Designing a minibinder for eukaryotic translation elongation factor 1 epsilon-1

Target, eukaryotic translation elongation factor 1 epsilon-1: MAAAAELSLLEKSLGLSKGNKYSAQGERQIPVLQTNNGPSLTGLTTIAAHLVKQANKEYLLGSTAEEKAIYRVTQIDGHSSKNDIHTLLKDLNSYLEDKVSLTGYNFTLADILLYYGLHRFIVDLTVQEKEKYLNVSRWFCHIQHYPGIRQHLSSVVFIKNRLYTNSH

Starting binder: MSEEVKPLVRMIMTFREAKKAAEEEGDKEALEAARELESWGVKKFFKRYGVKKKHWKRLRKIVEEEGLSGEELFEKLDKEFEKIR

All structures and binding effects described here are computed predictions, not experimental findings.

1. What does W40->N do in the binder's second helix? Prediction: binding is greatly reduced. W40 lies against target D98, K99, V100, R138, Y164 and S167, whereas the candidate cannot be placed reliably on the target. Small, polar asparagine probably cannot cover this broad patch. The starting binder remains the working design.

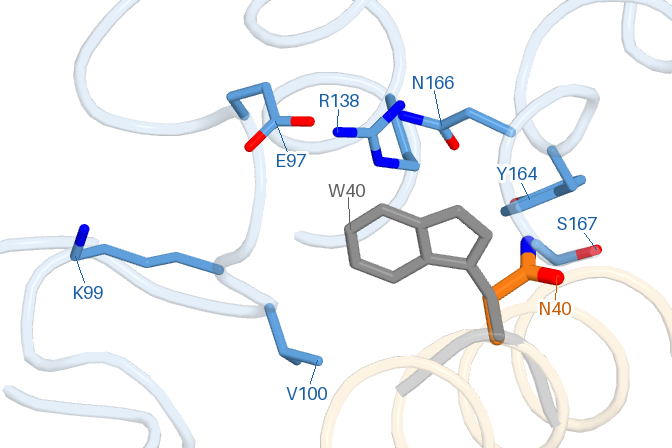
W40->N laid onto the earlier pose near target V100, R138 and Y164, with the old side chain gray, the new orange and target residues blue. Each close-up shows one of several predicted models, with close polar atoms joined by dashes; the description keeps to bonds found in a majority of the models.

2. Does removing a charge with E36->Q, one turn earlier, matter? Prediction: binding is essentially unchanged. Both side chains rest on target Y164, suggesting that this contact needs no negative charge. Binder K47 loses touch with target H168 at no apparent cost. E36 stays.

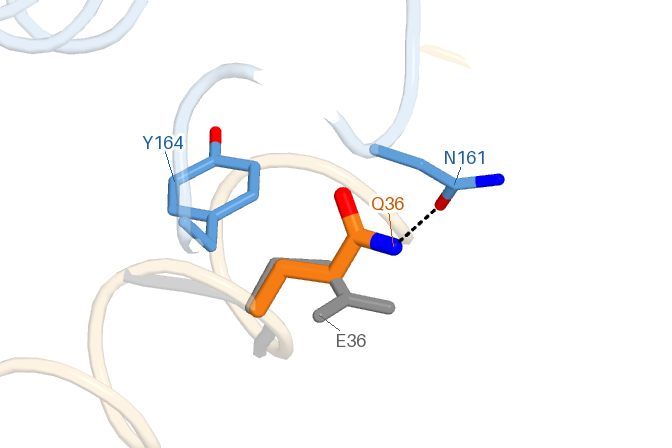
E36->Q beside target N161 and Y164.

3. How does A30->L, also in the second helix, fare? Prediction: binding is reduced. A30 sits against target H145, and with leucine the binding arrangement becomes uncertain. The larger side chain may lack room, and alanine is retained.

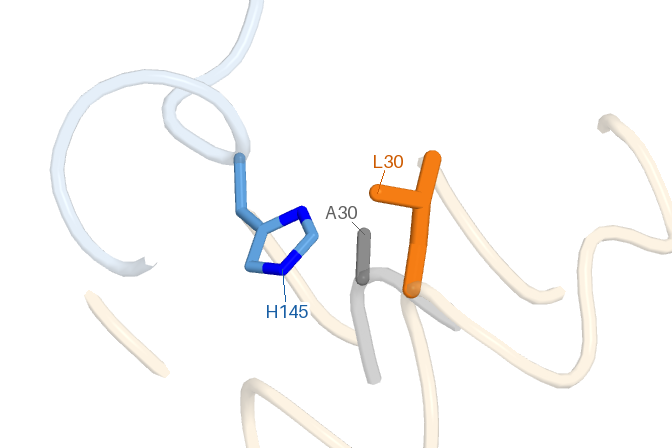
A30->L beside target H145.

4. What follows from M11->V in the first helix? Prediction: a large reduction in binding. M11 touches target V100 and Y105, but the candidate has no dependable bound structure. Valine is also hydrophobic, so methionine's reach and flexibility may be what count. M11 stays.

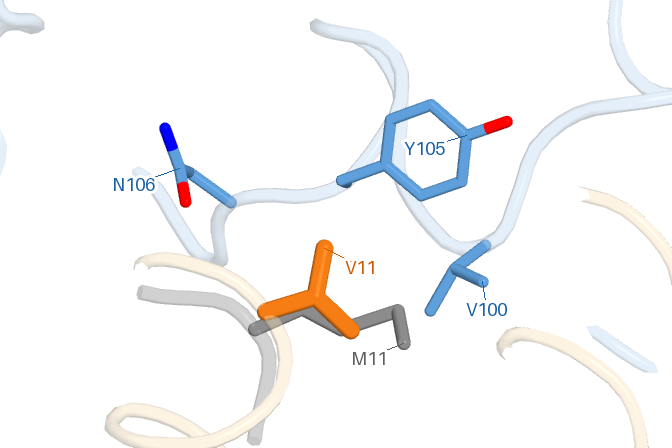
M11->V near target V100, Y105 and N106.

5. What if the second helix takes A33->H? Prediction: binding is greatly improved. Alanine touches only target H145. Histidine also reaches target C141, H142 and Y164, hydrogen bonding to Y164 and the H142 backbone, so its polar ring appears to fill unused space. Elsewhere, binder E17 gains a hydrogen bond to target Y146. This candidate becomes the working design.

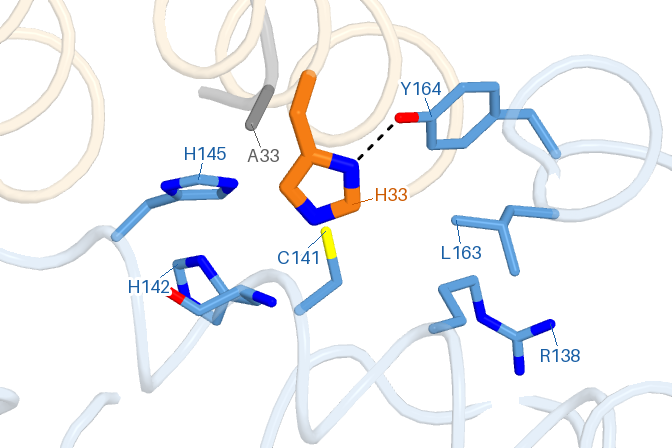
A33->H among target C141, H142, H145 and Y164.

6. Does shortening a first-helix side chain with E17->D make a difference? Prediction: binding is sharply reduced. E17 hydrogen bonds to target Y146, while aspartate only grazes Y146 and P147. Binder F15 also loses contact with target H142. The charge is the same, which points to lost reach as a cause. E17 is kept.

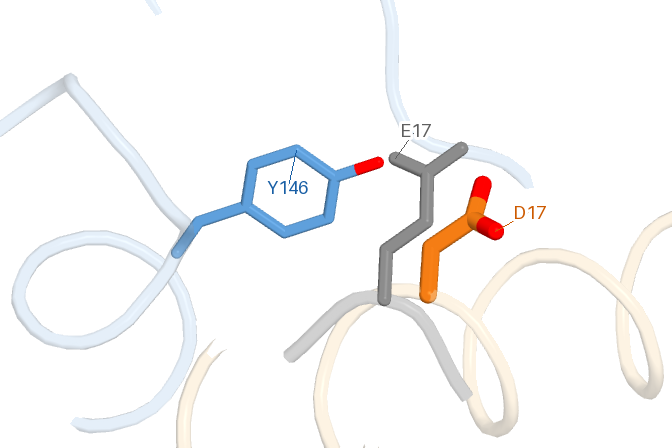
E17->D beside target Y146.

7. What about E29->Q in the second helix? Prediction: binding is about unchanged. E29 touches target K160 and shares a backbone hydrogen bond with it, whereas glutamine makes no lasting contact. That link seems dispensable, and the working design stays as it is.

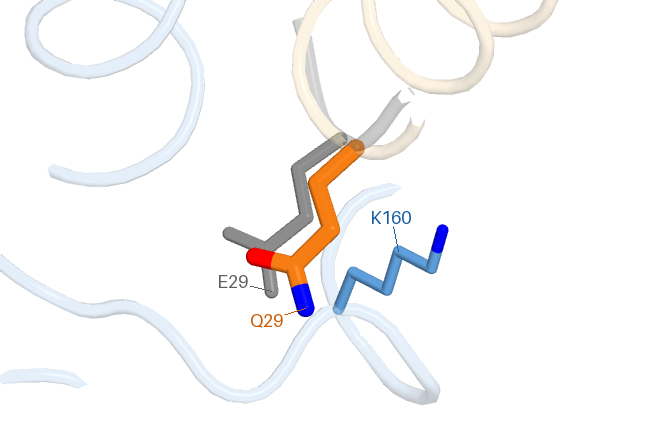
E29->Q near target K160.

8. How does the first helix take A18->R? Prediction: binding is improved. Alanine hardly reaches target Y146 and P147; arginine lies along target H142, H145 and Y146 and hydrogen bonds to H142. Its length and polar tip probably suit these rings, outweighing losses that include binder H33's bond to the target H142 backbone. R18 joins H33 in the working design.

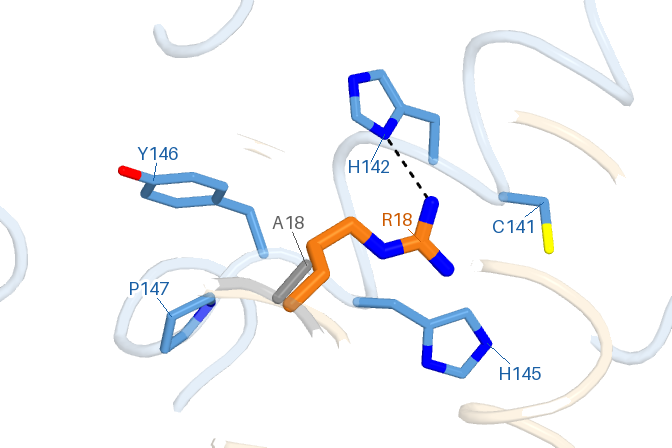
A18->R near target H142, H145 and Y146.

9. One turn further on, what does A21->L do? Prediction: reduced binding. Either residue touches target P147, so leucine finds no new partner. Some contacts form elsewhere, but binder T14 loses its contact with target Y146, and binder E17 its hydrogen bond there. The extra bulk may shift the helix. A21 stays.

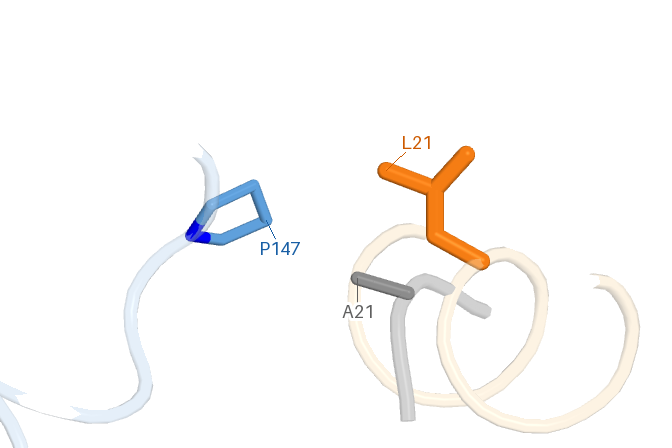
A21->L beside target P147.

10. What happens when R18->E reverses a charge in the first helix? Prediction: binding is reduced. Glutamate still hydrogen bonds to target H142 and touches H145, but no longer lies against H142 or Y146. Arginine's broader coverage seems to matter beyond the hydrogen bond, and R18 remains.

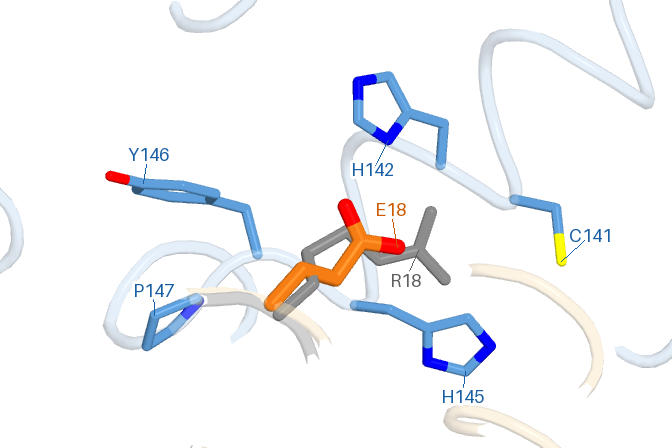
R18->E near target H142, H145 and Y146.

11. How does L37->H, in the second helix, compare? Prediction: an improvement in binding. Both residues contact target R138, H142 and Y164, so the partners alone do not explain it. A polar ring may suit them better, and binder H33 also gains contact with target F158, including a hydrogen bond to its backbone. H37 is carried forward.

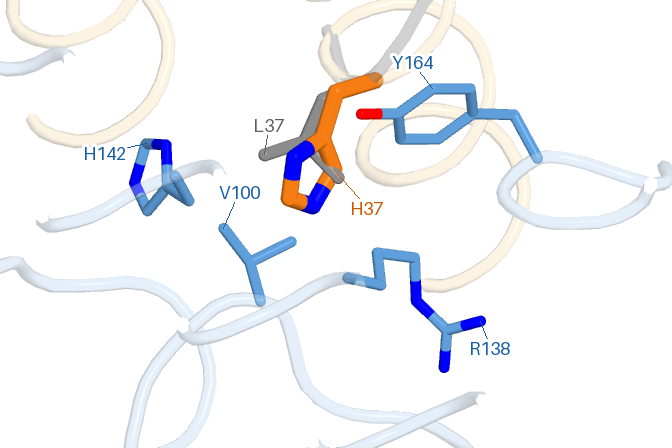
L37->H among target R138, H142 and Y164.

12. And H37->K at the same position? Prediction: binding is greatly reduced. Histidine nestles against target R138, H142 and Y164, while the lysine candidate finds no reliable placement. A positive charge beside target R138 is a plausible problem, one that leucine and mostly neutral histidine avoid. H37 stays.

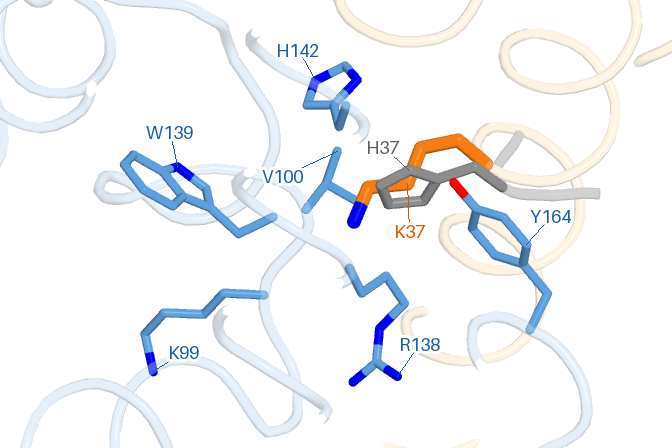
H37->K among target R138, H142 and Y164.

13. What comes of K44->L, further along the second helix? Prediction: a steep reduction in binding. Lysine forms a salt bridge with target E97 and touches D98. Leucine touches target D98 and K99 but cannot pair with an acid, which probably accounts for much of the loss. K44 is retained.

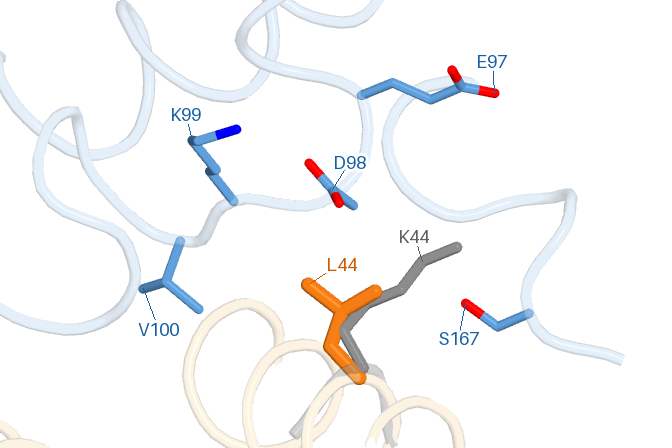
K44->L near target E97, D98 and K99.

14. Back at binder position 36, what does E36->R do? Prediction: binding is strongly reduced. Arginine keeps the contact with target Y164, but other contacts rearrange: binder P7 leaves target Y105, and binder T14 and E17 leave target Y146. Since glutamine is tolerated in an earlier design, added bulk or positive charge is a likelier cause than losing the acid. E36 stays.

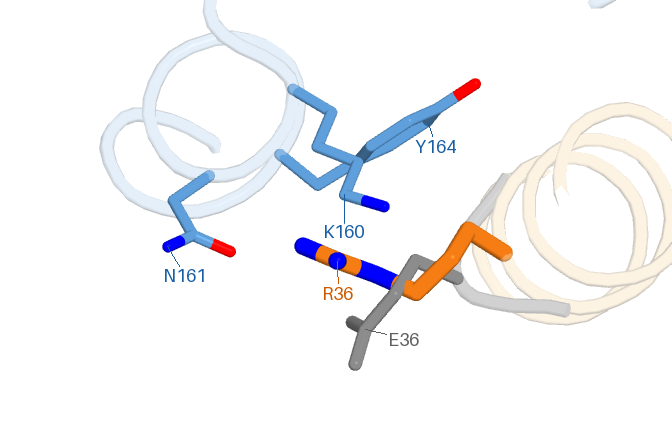
E36->R near target K160, N161 and Y164.

15. What is the effect of F15->L in the first helix? Prediction: binding is reduced. Phenylalanine spans target V100 and H142, while leucine reaches only H142. The larger ring is probably needed to bridge the two, and F15 is kept.

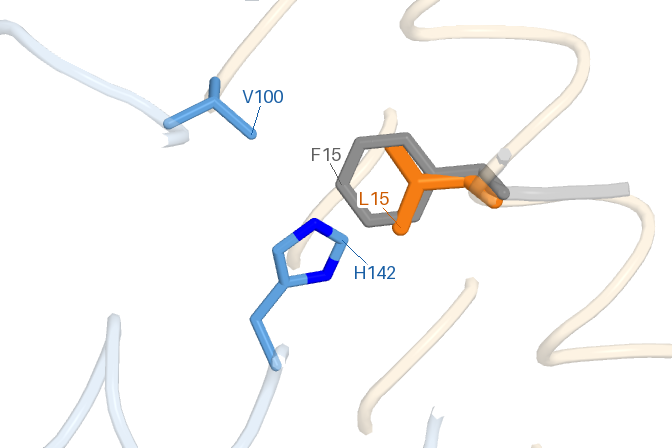
F15->L beside target V100 and H142.

The best design carries A18->R + A33->H + L37->H. Its predicted binding is greatly improved over the start, and its interface is modelled with confidence.

Final binder: MSEEVKPLVRMIMTFRERKKAAEEEGDKEALEHAREHESWGVKKFFKRYGVKKKHWKRLRKIVEEEGLSGEELFEKLDKEFEKIR

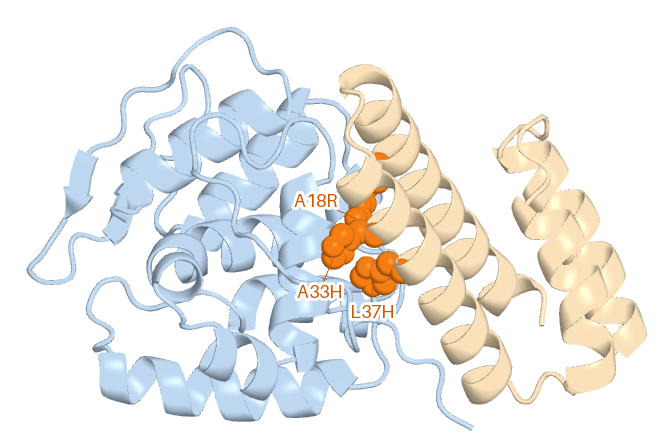
The final complex, with the target pale blue, the binder pale orange and the changed side chains R18, H33 and H37 as orange spheres.

The predictions favor a binder that covers the surface around target V100 with large hydrophobic side chains: M11, F15 and W40. Around target H142, Y146 and Y164, they favor side chains that combine packing with polarity: histidine at binder position 33, which gives the largest gain, histidine at 37 and arginine at 18. They also favor glutamate's reach at binder position 17 and a lysine at 44 to pair with target E97.

They disfavor smaller side chains at binder positions 11, 15, 17 and 40, leucine in place of the alanines at 21 and 30, glutamate in place of R18, positive charge at 36 or 37, and loss of the salt bridge at 44. Glutamine at 29 or 36 leaves predicted binding about unchanged.